# Design review: a nanobody against the bacterial nucleotide binding protein PINc

Target, PINc: MKVVLDTNVLVSGLLKAFSSAGTIVRMISAGSLTVVYDARIISEYRDVLHRPKFGFKPSEVEALLAQIKAEGITANVQPLQFALPDKDDEPFLEASLAEKAILVTGNKKHYTIPTNLNIQILSPSEFLNLWQRENN

Starting nanobody, numbered sequentially along the chain: EVKLVESGGGLVQPGGSLRLSCAASGFTFSDAIMGWYRQTPGKQRDLVADISLSGSPYYGDSVKGRFTISRDNTKNTVYLQMNSLKPEDTAVYYCAALVVGDSLEEYWGQGTQVTVSS

The predicted pose of the binder on its target:
Amino acid sequence: MKVVLDTNVLVSGLLKAFSSAGTIVRMISAGSLTVVYDARIISEYRDVLHRPKFGFKPSEVEALLAQIKAEGITANVQPLQFALPDKDDEPFLEASLAEKAILVTGNKKHYTIPTNLNIQILSPSEFLNLWQRENN
Amino acid sequence: EVKLVESGGGLVQPGGSLRLSCAASGFTFSDAIMGWYRQTPGKQRDLVADISLSGSPYYGDSVKGRFTISRDNTKNTVYLQMNSLKPEDTAVYYCAALVVGDSLEEYWGQGTQVTVSS
């Protein structure tokens, strides 16, 4: 199952290990997910996850990023034909479209997309419910 | 219905002290990274200090050693003790909450003025 993860899913999952986002982070560590990314997405993960306010150990951040890259897929993206409210969200949607991956985000309002796009945008809990149904 | 209410601002002489408080409601306080930011006219908001869910503080370079951030999860309140105040500390001080759930939700107070002047 291919997924694109909004950066805040990783942040929230590392801060709250027993949340839905926390379960997703553990699934990455277990090699159970194929994370879709490109260089912009990895650069953002690294920039955000190293911010001092989160208090993560740098070695743990780099281990997570290494796991994502080892088990994941690099997307070959096309630019969107429309703008999102926040341009920094566009790489995640572009990568999801390129690989037909599920976009997992705790903030679906940020992804106001045309209704004719064939894409699944799910919260962490919605994604876990889907994953459980498809793996039983 | 998230509310962040700052208090404790005012006018103080150089070398003086102030204690800012921010009372929070409308979210689980222990699930938030709490912070203080400041802004002077025509500039972006700058981080003054933040404090993690576990109570670990972080300070901007210009205030390190002079300011102390703390939190009281039983009172849903974050504090900023400001000592050895300088004219350069004059700004509007904002309380901020970054609430951790399925997403990160950012909330801001209305701000309180701190003026350091003779």
């Amino acid at each position: 199952m291919k997924v694109v993860l909004d950066t805040n899913v990783l942040v929230s999952g590392l801060l709250k290990a027993f949340s839905s986002a926390g379960t997703i982070v553990r699934m990455i560590s277990a090699g159970s997910l194929t994370v879709v990314y490109d260089a912009r997405i990895i650069s953002e993960y690294r920039d955000v996850l190293h911010r001092p306010k989160f208090g993560f150990k740098p070695s743990e951040v780099e281990a997570l990023l290494a796991q994502i890259k080892a088990e994941g897929i690099t997307a070959n993206v096309q630019p969107l034909q429309f703008a999102l409210p926040d341009k920094d969200d566009e790489p995640f949607l572009e990568a999801s479209l390129a690989e037909k991956a599920i976009l997992v985000t705790g903030n679906k309002k940020h992804y106001t997309i045309p209704t004719n796009l064939n894409i699944q945008i799910l919260s962490p809990s919605e994604f876990l419910n889907l994953w459980q149904r498809e793996n039983n | 219905e998230v509310k962040l209410v700052e208090s404790g601002g005012g006018l103080v002489q150089p070398g003086g002290s102030l204690r800012l408080s921010c009372a929070a409601s409308g979210f689980t306080f222990s699930d938030a990274i709490m912070g203080w930011y400041r802004q002077t006219p025509g500039k972006q908001r700058d981080l003054v200090a933040d404090i993690s869910l576990s109570g670990s503080p972080y300070y901007g370079d210009s205030v390190k050693g002079r300011f102390t951030i703390s939190r009281d999860n039983t009172k849903n309140t974050v504090y900023l003790q400001m000592n050895s105040l300088k004219p350069e500390d004059t700004a509007v001080y904002y309380c901020a909450a970054l609430v951790v759930g399925d997403s990160l939700e950012e909330y801001w107070g209305q701000g309180t003025q701190v003026t350091v002047s003779s």

All structures and binding effects described here were computed, and none was measured.

## 1. I33A

The first design replaced the binder's I33, a CDR1 residue resting against target K53 and F54, with alanine. The resulting complex was predicted to be far weaker than that of the starting nanobody, which remained the current lead. No reliable binding pose emerged, probably because a lone methyl group could not cover the surface that isoleucine had buried.

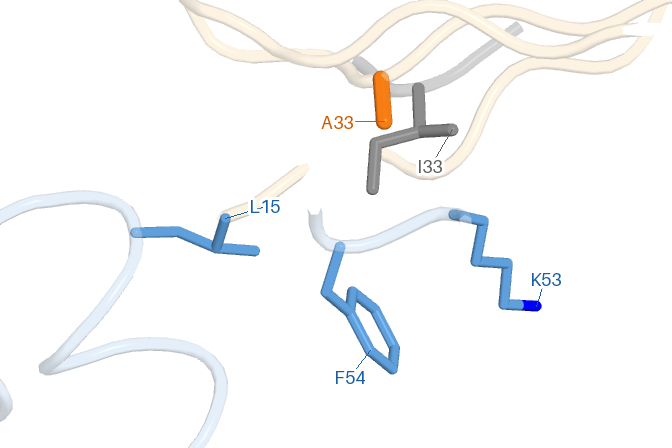
I33A near target L15, K53 and F54, with the old side chain in gray, the new one in orange and target residues in blue. Each close-up shows one of several predicted models, with close polar atoms joined by dashes; the discussion ignores those that don't recur across predictions.

## 2. Y58I

In CDR2, binder Y58 lay against target P52 and was mutated to isoleucine. Predicted binding improved, and this design became the current lead. I58 kept the proline contact, while binder D31 gained packing against target K16 and binder I33 lost its contact with target K53. A compact aliphatic group may have suited the proline ring better, although the contacts did not clearly explain the gain.

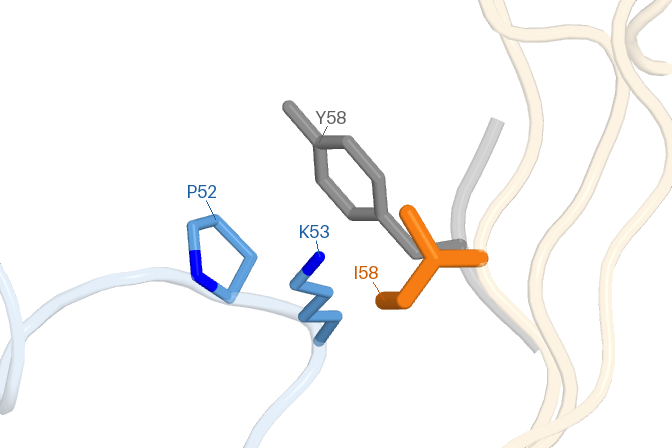
Y58I beside target P52 and K53.

## 3. L104Q

Glutamine replaced binder L104, a CDR3 residue in contact with target N8, V11 and F54. The variant's computed affinity appeared much lower than that of the current lead, and it could not be placed on the target with confidence. A polar amide was probably a poor substitute for leucine against this largely nonpolar patch.

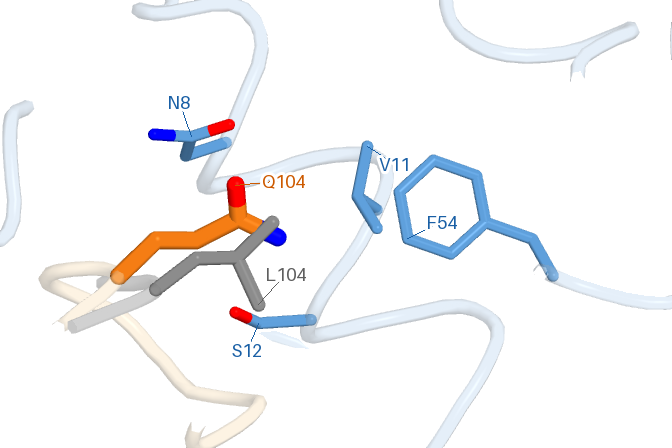
L104Q overlaid on the earlier design's pose, with target N8, V11, S12 and F54.

## 4. D102E

Binder D102, which touched target P124 from CDR3, was lengthened to glutamate. The prediction was that this mutation would improve binding, and it was carried forward with Y58I. E102 still met target P124 and added hydrogen bonds to the backbone and side chain of target S125, although binder L104 lost contact with target F54. The extra methylene likely brought the carboxylate within reach of those donors.

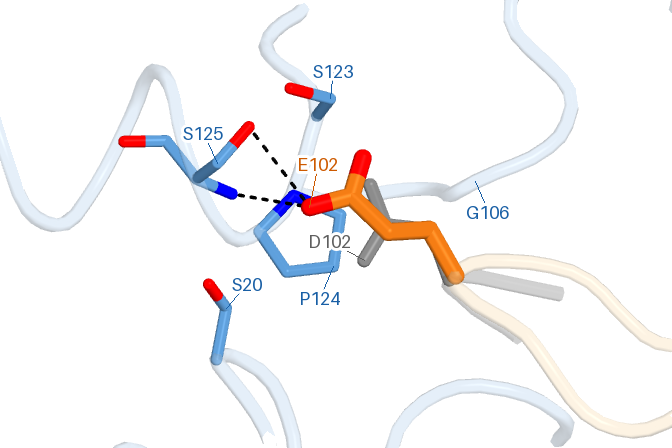
D102E among target S20, G106, S123, P124 and S125.

## 5. D31R

Arginine replaced binder D31, the CDR1 partner in a salt bridge with target K16. Carrying D31R, the binder was severely impaired in modelled binding relative to the current lead and had no dependable pose. Reversing the charge presumably turned attraction to the lysine into repulsion.

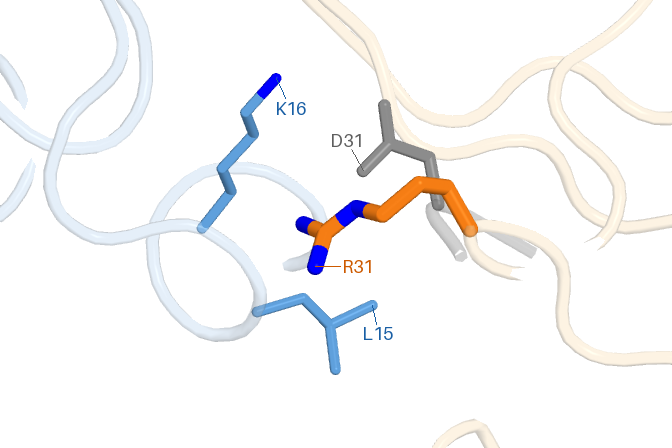
D31R near target L15 and K16.

## 6. E102K

Binder E102, which touched target P124 and hydrogen-bonded to target S125, was changed to lysine. This complex was predicted to hold together far less tightly than that of the current lead, and its arrangement was uncertain. Lysine's ammonium group cannot accept hydrogen bonds, so it probably forfeited those made by the carboxylate.

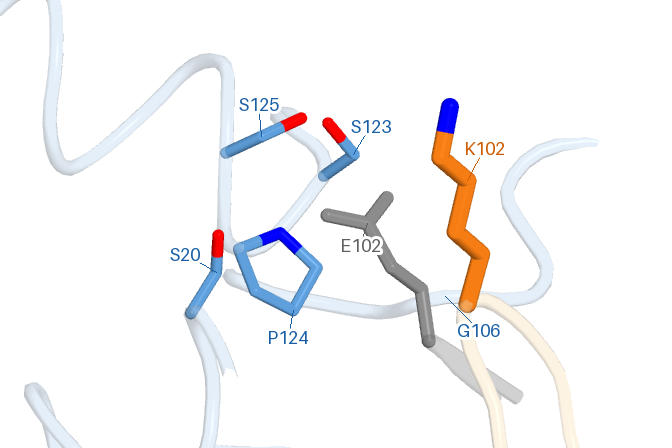
E102K overlaid on the earlier design's pose, with target S20, G106, S123, P124 and S125.

## 7. L104V

Binder L104, now resting on target N8 and V11, was shortened to valine. Against the current lead, predicted binding came out worse. V104 reached both residues, and binder L98 picked up contact with target K53, so the contacts alone did not explain the decline. The shorter, beta-branched side chain may have filled the site less completely.

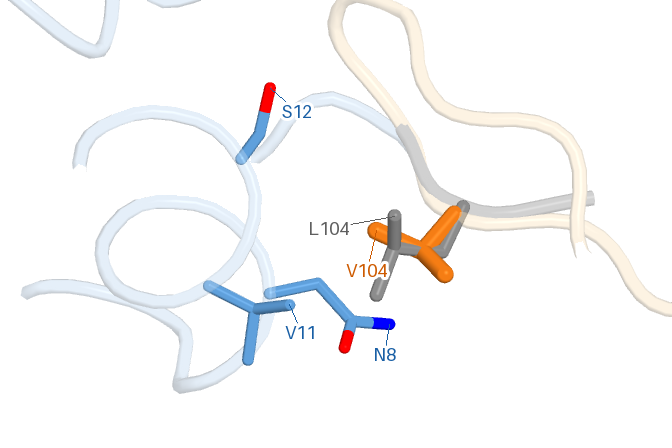
L104V beside target N8, V11 and S12.

## 8. S103G

In CDR3, binder S103 sat against target G106 and was reduced to glycine. Computed affinity was higher than that of the current lead, so S103G joined Y58I and D102E. G103 only grazed target N8, S12, G106 and N107, but its neighbors gained interactions. The backbone of binder L104 hydrogen-bonded to target N107, and binder E105 formed a hydrogen bond with that asparagine and a salt bridge with target K109. Glycine's small size and backbone freedom likely let the loop settle closer.

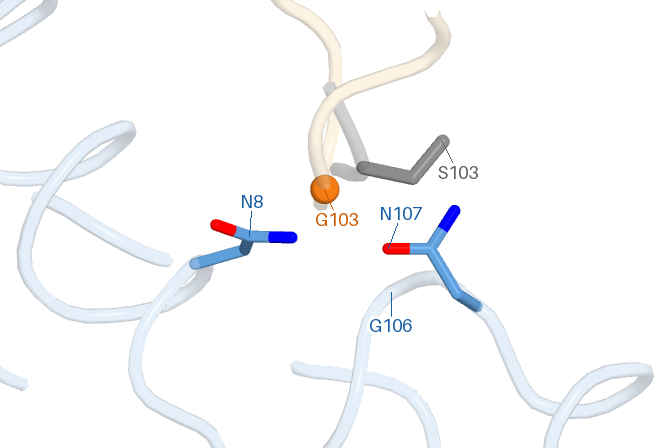
S103G near target N8, G106 and N107.

## 9. L104Q with D102E and S103G

Glutamine again replaced binder L104, which now had a backbone hydrogen bond to target N107 as well as its contacts with target N8 and V11. The mutation was expected to compromise binding heavily compared with the current lead. Once more there was no credible pose, suggesting that the loop's added polar contacts could not make up for the loss of leucine's packing.

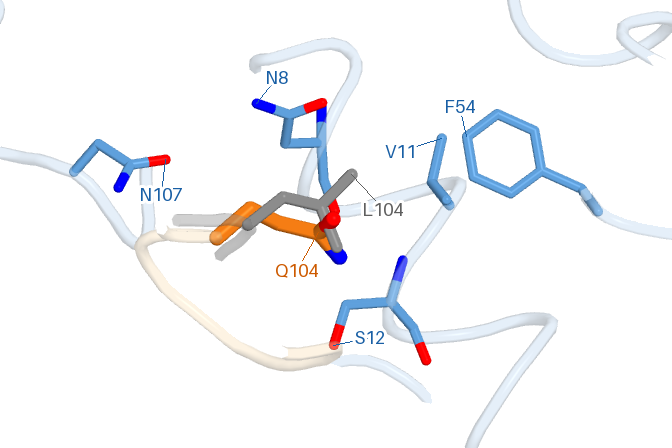
L104Q overlaid on the earlier design's pose, with target N8, V11, S12, F54 and N107.

## 10. E105D

Binder E105, hydrogen-bonded to target N107 and paired with target K109, was shortened to aspartate. With E105D, the binder was about unchanged in predicted binding, and the current lead kept glutamate. D105 preserved both interactions, so the carboxylate seemed to matter more than its reach.

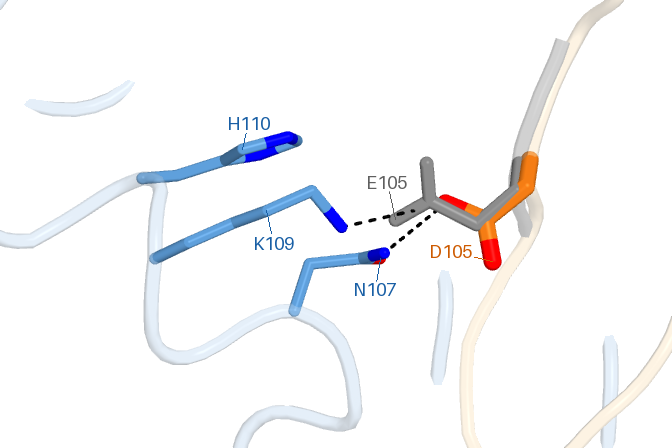
E105D beside target N107, K109 and H110.

## 11. V100Y

Tyrosine replaced binder V100, a CDR3 residue nestled against target S12, L15 and K16. The modelled complex was far weaker than that of the current lead and lacked a well-defined pose. The aromatic ring was probably too large for the space valine had occupied.

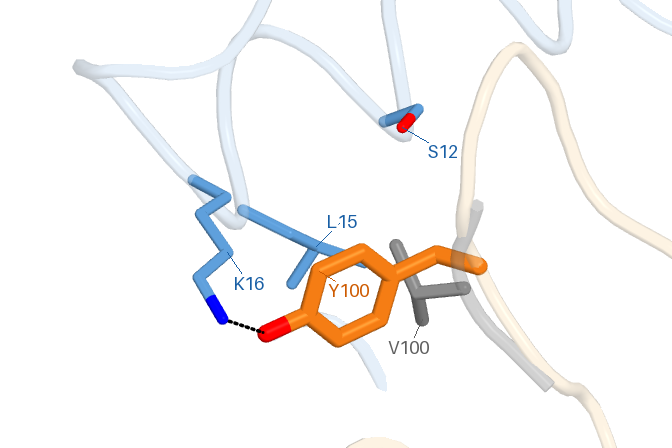
V100Y near target S12, L15 and K16.

## 12. E105L

Binder E105, the partner of target N107 and K109, was next mutated to leucine. Predicted binding was worse than for the current lead. L105 leaned on target N107 but made neither the hydrogen bond nor the salt bridge. Hydrogen bonds from binder E102 to target S123 and from the binder's L104 backbone to target N107 also disappeared, suggesting that the acid had helped position the surrounding loop.

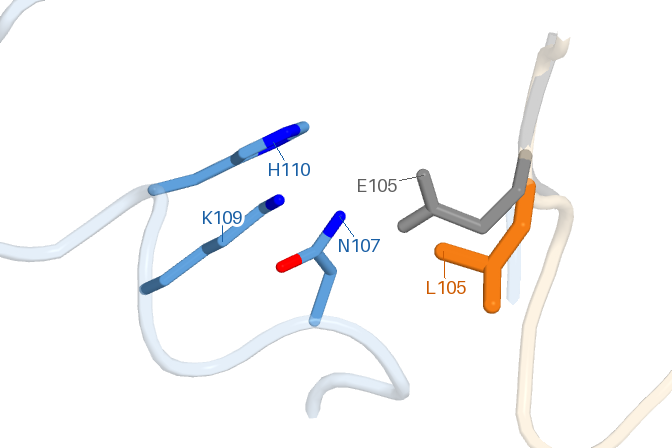
E105L beside target N107, K109 and H110.

## 13. G103T

Threonine replaced binder G103, which had lightly brushed target N8, S12, G106 and N107. Computed affinity fell below that of the current lead. T103 pressed against target G106 and N107, but binder L104 lost its backbone hydrogen bond and binder E105 its salt bridge. Both had also been absent with serine, so a side chain here probably held the loop away from those partners.

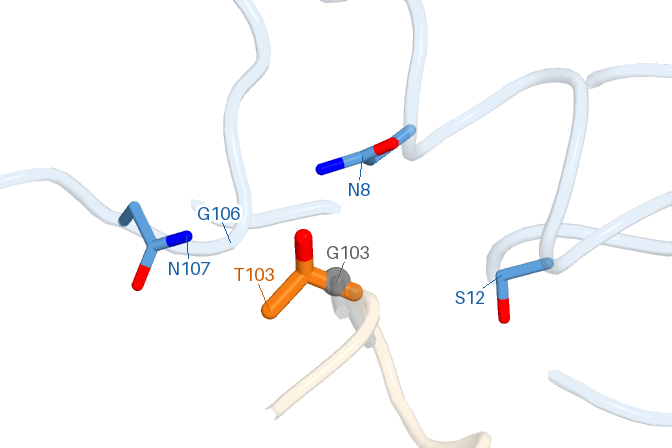
G103T among target N8, S12, G106 and N107.

## 14. D50I

In CDR2, binder D50 lay against target K53 and was changed to isoleucine. The prediction was that binding would suffer greatly relative to the current lead, and no trustworthy pose was found. Although D50 had no modelled salt bridge, its negative charge may have complemented the lysine, or the branched replacement may have crowded it.

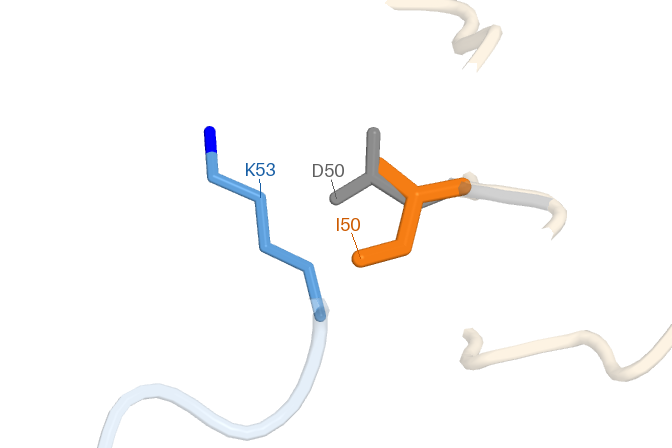
D50I overlaid on the earlier design's pose, with target K53.

## 15. L104W

Tryptophan replaced binder L104, which contacted target N8 and V11 and hydrogen-bonded through its backbone to target N107. Carrying L104W, the binder was predicted to bind far more weakly than the current lead. W104 still touched target N8 and V11, but the hydrogen bond was gone. The bulky indole likely displaced the backbone. Alongside glutamine and valine, this suggested a site sensitive to both polarity and size.

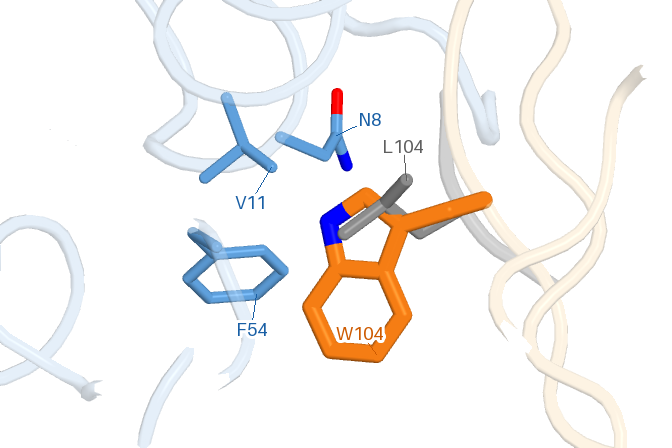
L104W near target N8, V11 and F54.

## The final design

Design 8, carrying Y58I, D102E and S103G, was the best overall. It was predicted to bind far better than the starting nanobody, with a confidently modelled interface.

Final sequence: EVKLVESGGGLVQPGGSLRLSCAASGFTFSDAIMGWYRQTPGKQRDLVADISLSGSPIYGDSVKGRFTISRDNTKNTVYLQMNSLKPEDTAVYYCAALVVGEGLEEYWGQGTQVTVSS

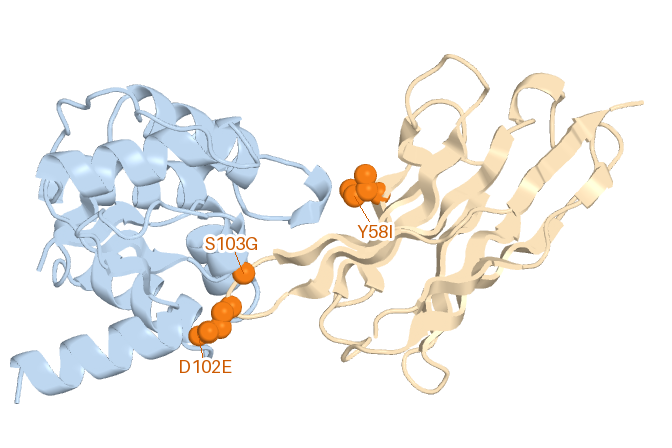
The final complex, with the target in pale blue, the binder in pale orange and side chains that differ from the start as orange spheres.

## What PINc wants from a binder

The predictions favored an interface carried mainly by CDR3, with closely fitted aliphatic side chains: binder V100 against target S12, L15 and K16, and binder L104 against target N8 and V11. Between them, binder G101, never mutated, made a backbone hydrogen bond to target S12. Glutamate at binder position 102 reached target S123 and S125, glycine at 103 apparently let the loop sit close, and either acid at 105 engaged target N107 and K109.

Outside CDR3, the predictions favored keeping binder D31 and D50 facing target K16 and K53, with isoleucines at binder positions 33 and 58 against target F54 and P52. On the binder, they argued against positive charge at 31 or 102, nonpolar replacements at 50 or 105, large aromatics at 100 or 104, truncation at 33, serine or threonine at 103, and a shorter or polar side chain at 104.